# Nanobody mutations against RNA polymerase subunit sigma-24

The target is RNA polymerase subunit sigma-24 from Polaribacter, possibly a single domain of it.

Target sequence: MQQQADSNNFYKELMYKIKSADEAAFAVLYDRLWHRMYTLAFSLLKNKDLSKDLVQEVFVDFWVRRLEIENSNIEAYLIKATRFRVYKELRDDKFKKINIDFIDSLKAPHTNGVLEELQLKETETLIEKAINNLPKKRKQVFTLSRFTLLNNLEISQKLGISKRTVETQISLAIRSIKSEINY

Starting nanobody, numbered sequentially along the chain: QVQLVESGGGVVQPGRSLRLSCAASGSISDFHAIGWYRQAPGKQRELVASIRPLINLKNYADSVKGRFTISRDNSKNTMYLQMNSLKPEDTAVYYCYAKEFRPDGSGDGEFYDYWGQGTQVTVSS

Nothing here was measured: all structures and effects on binding are a model's predictions.

## CDR2 and the helix around target Ala27

Asn59, in the nanobody's CDR2 loop, hydrogen bonds to the backbone of target Glu23. What does N59A do to the starting design?

Prediction: The variant is strongly favored by the calculation and becomes the baseline. Ala59 rests against target Ala24. Elsewhere, binder Pro103 gains contact with target Lys48, while binder Asp30 loses its salt bridge to target Lys52. A small nonpolar group probably suits this spot better than an amide, which must shed water to fit.

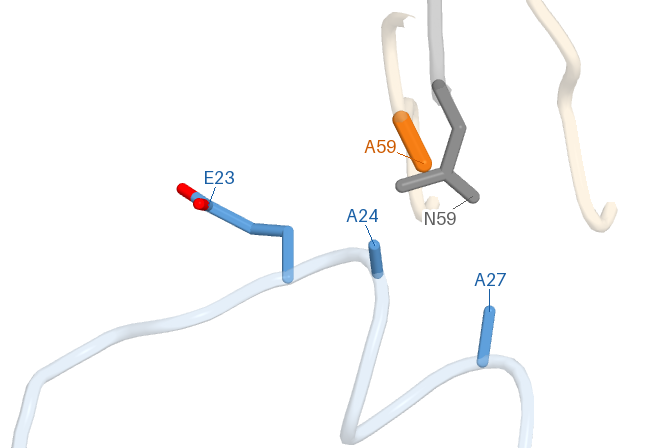
N59A beside target Glu23, Ala24 and Ala27, with the old side chain gray, the new one orange and target residues blue. Each close-up shows one of several predicted models, with close polar atoms joined by dashes; a bond that most other predictions lack is treated as absent in the text.

Binder Arg52 lies against target Ala27 and Tyr30 and forms a salt bridge with Asp31. How does R52M fare?

Prediction: Computed binding goes down sharply. Methionine keeps the Ala27 and Tyr30 contacts but loses the salt bridge. Gains elsewhere, including the return of the bridge from binder Asp30 to target Lys52, do not compensate. Target Asp31 likely needs a polar partner here.

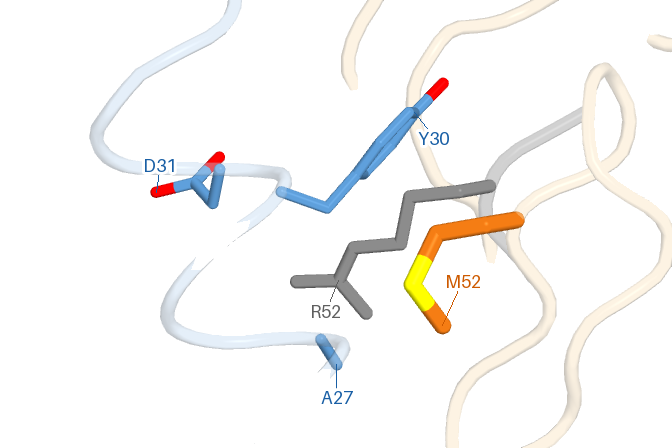
R52M with target Ala27, Tyr30 and Asp31.

## CDR3 and CDR2 along the target's aromatic residues

Gly107, in the binder's CDR3, only grazes target Tyr38, Thr39 and Phe42. What happens with G107L?

Prediction: The variant underperforms in silico by a wide margin. Leucine presses against target Thr39 and Ser43, but its bulk may push the loop out of a position that glycine allows.

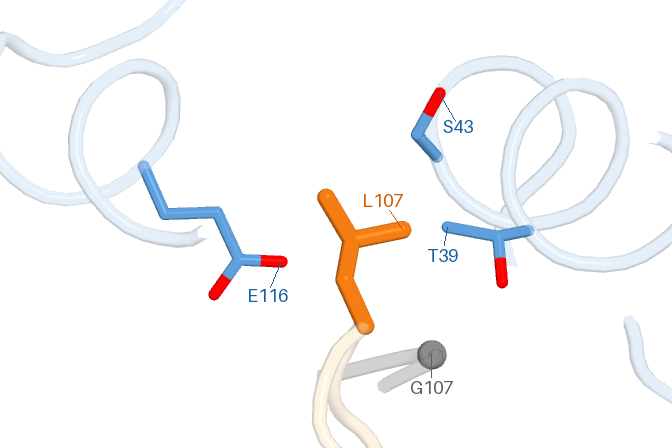
G107L with target Thr39, Ser43 and Glu116, the old binder superimposed on the new pose.

Nearby, binder Gly105 makes faint contact with target Phe42. What is the effect of G105W?

Prediction: This mutation is predicted to impair binding severely. The model cannot place the variant reliably, so no new contacts can be read from it. Tryptophan may be too large, or the loop may need glycine's flexibility.

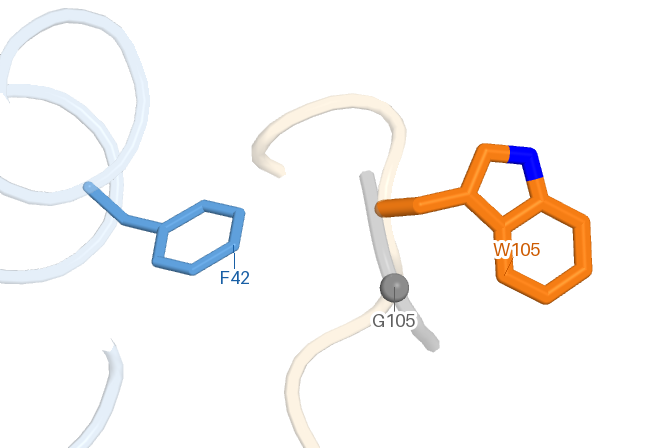
G105W near target Phe42, the variant overlaid on the earlier design's pose.

In CDR2, binder Leu57 sits against target Glu23, Phe26 and Ala27. How does L57D compare with the baseline?

Prediction: It is heavily disfavored by the calculation, and its placement on the target is uncertain. Aspartate would put a negative charge against a largely nonpolar patch and close to Glu23, which plausibly explains the loss.

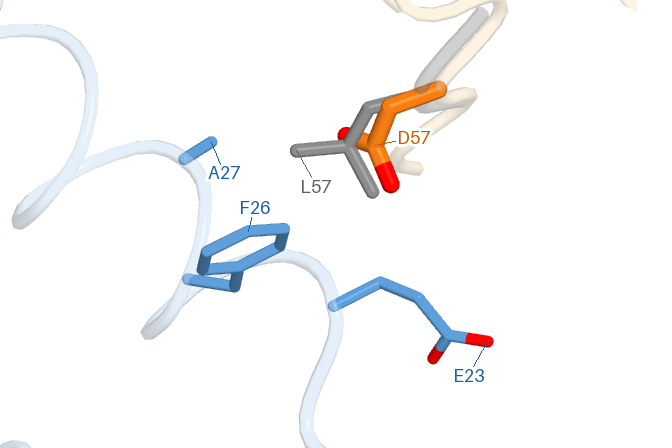
L57D with target Glu23, Phe26 and Ala27, the variant overlaid on the earlier design's pose.

Binder Gly107 still sits lightly by target Tyr38, Thr39 and Phe42. What does an aromatic ring do there, in G107F?

Prediction: Computed binding drops steeply. Like leucine, phenylalanine meets target Thr39 and Ser43. Both are small polar residues that probably offer a large hydrophobic group too little to repay the disturbance to the loop.

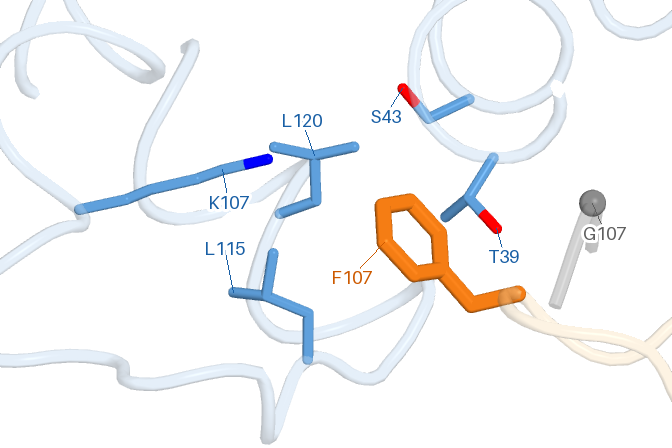
G107F with target Thr39, Ser43, Lys107, Leu115 and Leu120, the old binder superimposed on the new pose.

Binder Pro103, also in CDR3, leans on target Lys48. What follows from P103D?

Prediction: The mutation is predicted to boost binding and joins N59A in the baseline. Asp103 lies against target Tyr38 and hydrogen bonds to it, and also forms a backbone hydrogen bond with Lys48. Aspartate can make polar interactions that proline cannot, and the nearby lysine may welcome its charge.

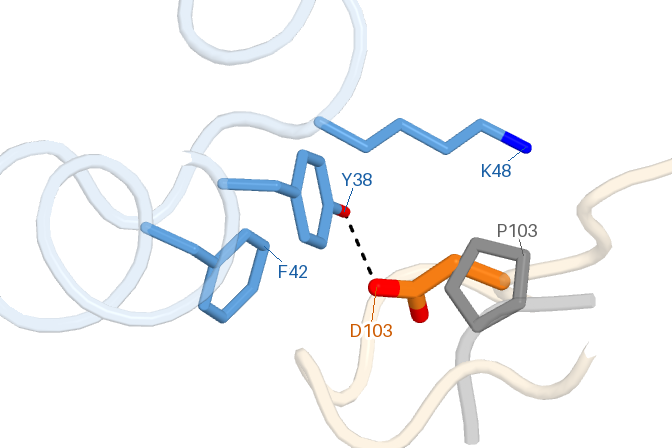
P103D with target Tyr38, Phe42 and Lys48.

## The surface around target Tyr30, Thr39 and Gln56

Leu54, in the binder's CDR2, has a backbone hydrogen bond with target Gln56. What does removing its side chain with L54G do?

Prediction: The variant outperforms in silico, so the baseline is now N59A/P103D/L54G. Gly54 only brushes target Tyr30 and Gln56, and the hydrogen bond is gone. The contacts do not explain the gain, though glycine may relieve crowding or let the loop turn more easily.

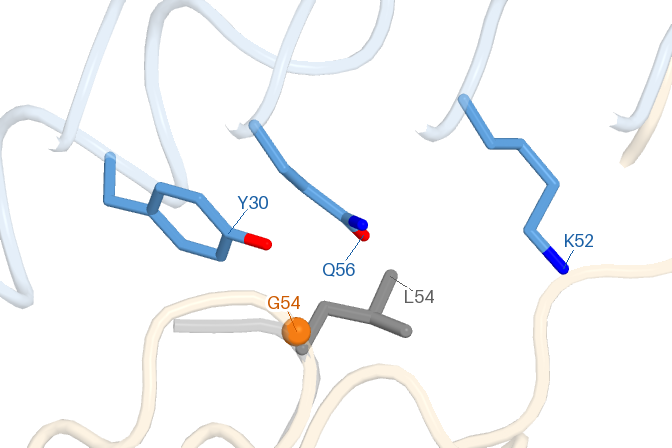
L54G with target Tyr30, Lys52 and Gln56.

Binder Arg52 still contacts target Ala27 and Tyr30 and pairs with the charge of Asp31. How does R52Y fare?

Prediction: Computed binding is essentially unchanged, and the baseline keeps arginine. Tyrosine lies against the same target residues and hydrogen bonds to Asp31. Together with the methionine result, this suggests that Asp31 needs a hydrogen bond donor, which need not be charged.

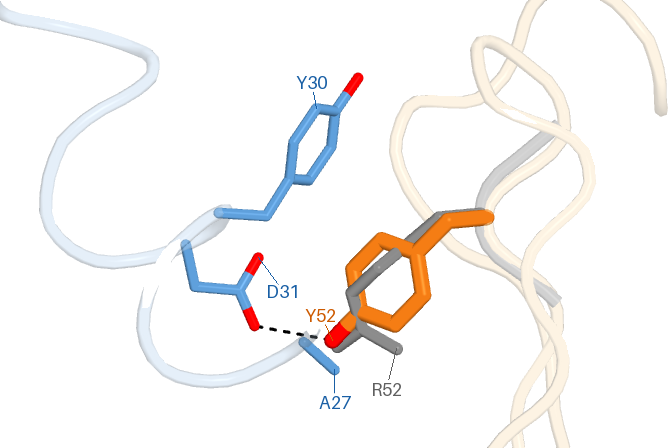
R52Y with target Ala27, Tyr30 and Asp31.

In this baseline too, binder Gly107 just skims target Tyr38, Thr39 and Phe42. What about the branched side chain of G107I?

Prediction: It is predicted to diminish binding. Isoleucine makes only glancing contact with target Thr39 and Ser43, although binder Asp103 gains contact with target Lys48. Leucine, phenylalanine and isoleucine all trail glycine, so the loop appears to tolerate bulk poorly here.

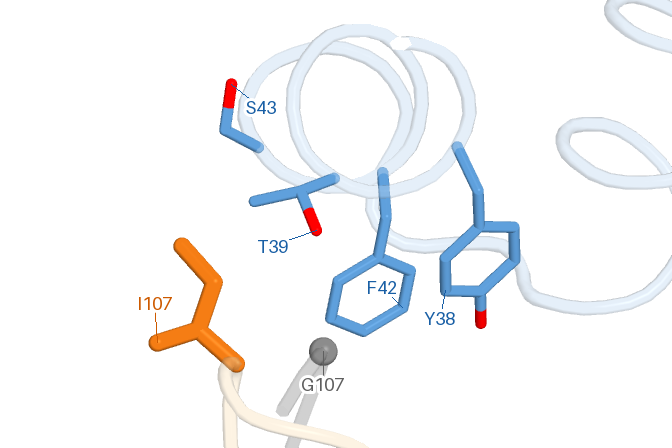
G107I with target Tyr38, Thr39, Phe42 and Ser43.

Binder Gly54 lightly touches target Tyr30 and Gln56. What is the effect of a polar side chain, in G54N?

Prediction: The variant is disfavored by the calculation. Asn54 restores the backbone hydrogen bond with target Gln56, and binder Phe101 gains contact with target Lys52. However, binder His32 loses its hydrogen bond to target Asp31. A side chain at position 54 may shift how the neighboring loops sit.

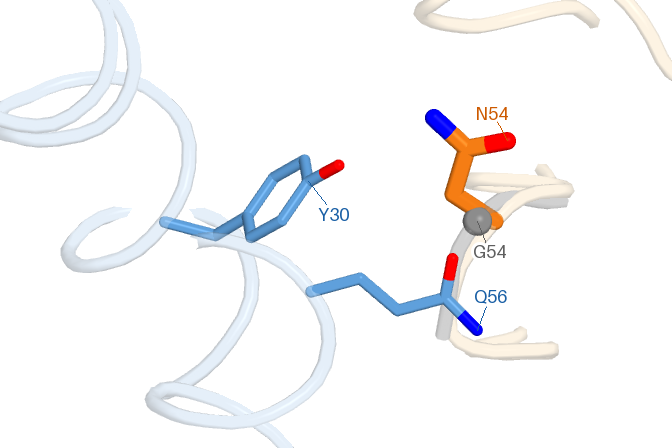
G54N with target Tyr30 and Gln56.

Starting again from binder Gly54 and its slight contact with target Tyr30 and Gln56, what does G54K do?

Prediction: Computed binding goes down, even though lysine settles against target Gln56. Nonpolar leucine, polar asparagine and charged lysine all fall behind glycine, which points to limited room or backbone shape as the likely constraint.

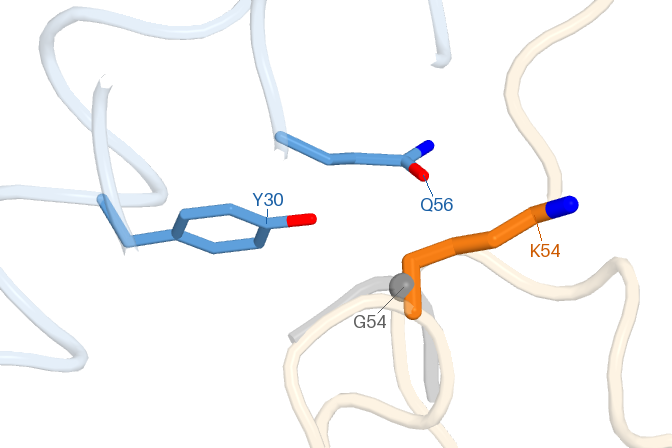
G54K with target Tyr30 and Gln56.

## CDR2 beside target Glu23 and Phe26

Binder Lys58 has only marginal contact with target Glu23. How does K58H compare?

Prediction: The variant performs about as well as the baseline in silico and is not carried forward. Histidine is just as loosely associated with Glu23, so this position probably contributes little to the interface.

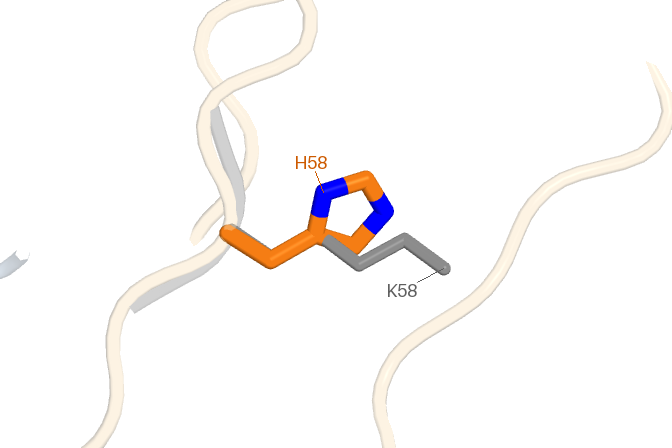
K58H, with no target residue close enough to be drawn.

Binder Ile55 nestles among target Phe26, Tyr30, Gln56 and Val60. What happens with I55M?

Prediction: The mutation is predicted to impair binding greatly. Methionine keeps target Phe26, Tyr30 and Val60 and reaches Phe59, but gives up Gln56. Binder Phe101 also gains contact with target Lys52. The contacts alone do not explain so large a loss, but compact, branched isoleucine may fit this hollow better than a long, flexible chain.

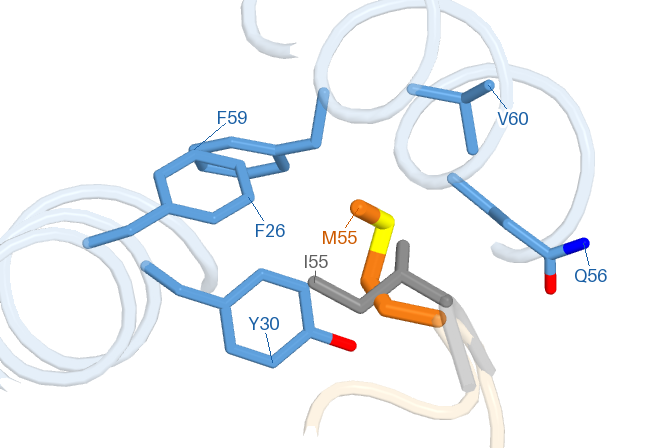
I55M with target Phe26, Tyr30, Gln56, Phe59 and Val60.

Binder Leu57 covers target Glu23, Phe26 and Ala27. What does the larger side chain of L57F do?

Prediction: The variant underperforms in silico. Phenylalanine keeps target Glu23 and Phe26 and reaches Trp63, but leaves Ala27, and binder Ala59 loses contact with target Ala24. The ring may lift this stretch of CDR2 off the helix. With the aspartate result, this suggests that both size and nonpolar character matter here.

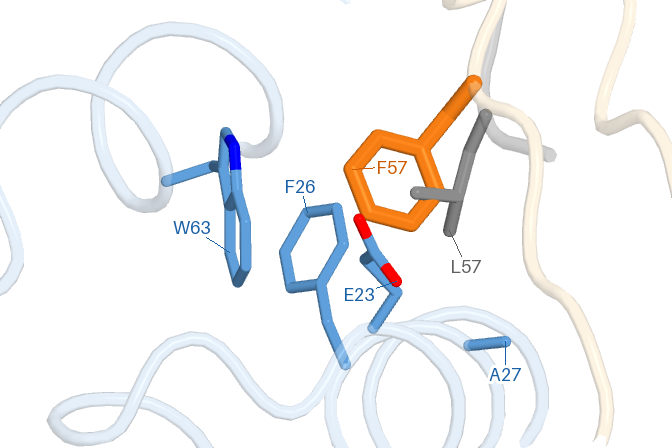
L57F with target Glu23, Phe26, Ala27 and Trp63.

## The whole interface

The best design is N59A/P103D/L54G. The calculation strongly favors it over the starting nanobody and models its interface with confidence.

Final sequence: QVQLVESGGGVVQPGRSLRLSCAASGSISDFHAIGWYRQAPGKQRELVASIRPGINLKAYADSVKGRFTISRDNSKNTMYLQMNSLKPEDTAVYYCYAKEFRDDGSGDGEFYDYWGQGTQVTVSS

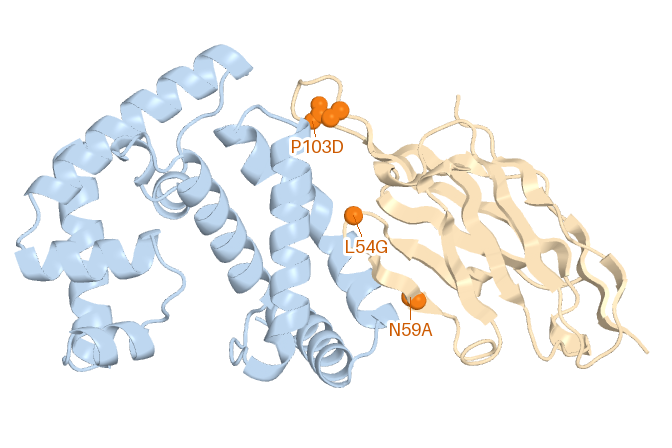
The final complex, with the target pale blue, the binder pale orange and side chains that differ from the start shown as orange spheres.

On this helical surface, the predictions favor closely fitted nonpolar side chains in the binder's CDR2: Ile55 among target Phe26, Tyr30 and Val60, Leu57 over Phe26 and Ala27, and Ala59 against Ala24. They also favor polar partners at particular spots, with arginine or tyrosine at binder position 52 for target Asp31, and aspartate at 103 for target Tyr38 and Lys48.

Other modelled contacts were never varied, so their importance is untested. Binder His32 touches target Tyr30 and Trp34 and hydrogen bonds to Asp31. Binder Phe101 and Phe111 lie against target Trp34 and His35, with Phe101 also reaching Tyr38, and binder Gly109 makes a backbone hydrogen bond with His35.

The predictions favor keeping glycine at binder positions 54, 105 and 107, where every larger residue tried does worse, even when it adds contacts. They also argue against a side chain at 52 that cannot hydrogen bond to target Asp31, against methionine at 55, and against a negative charge or an aromatic ring at 57.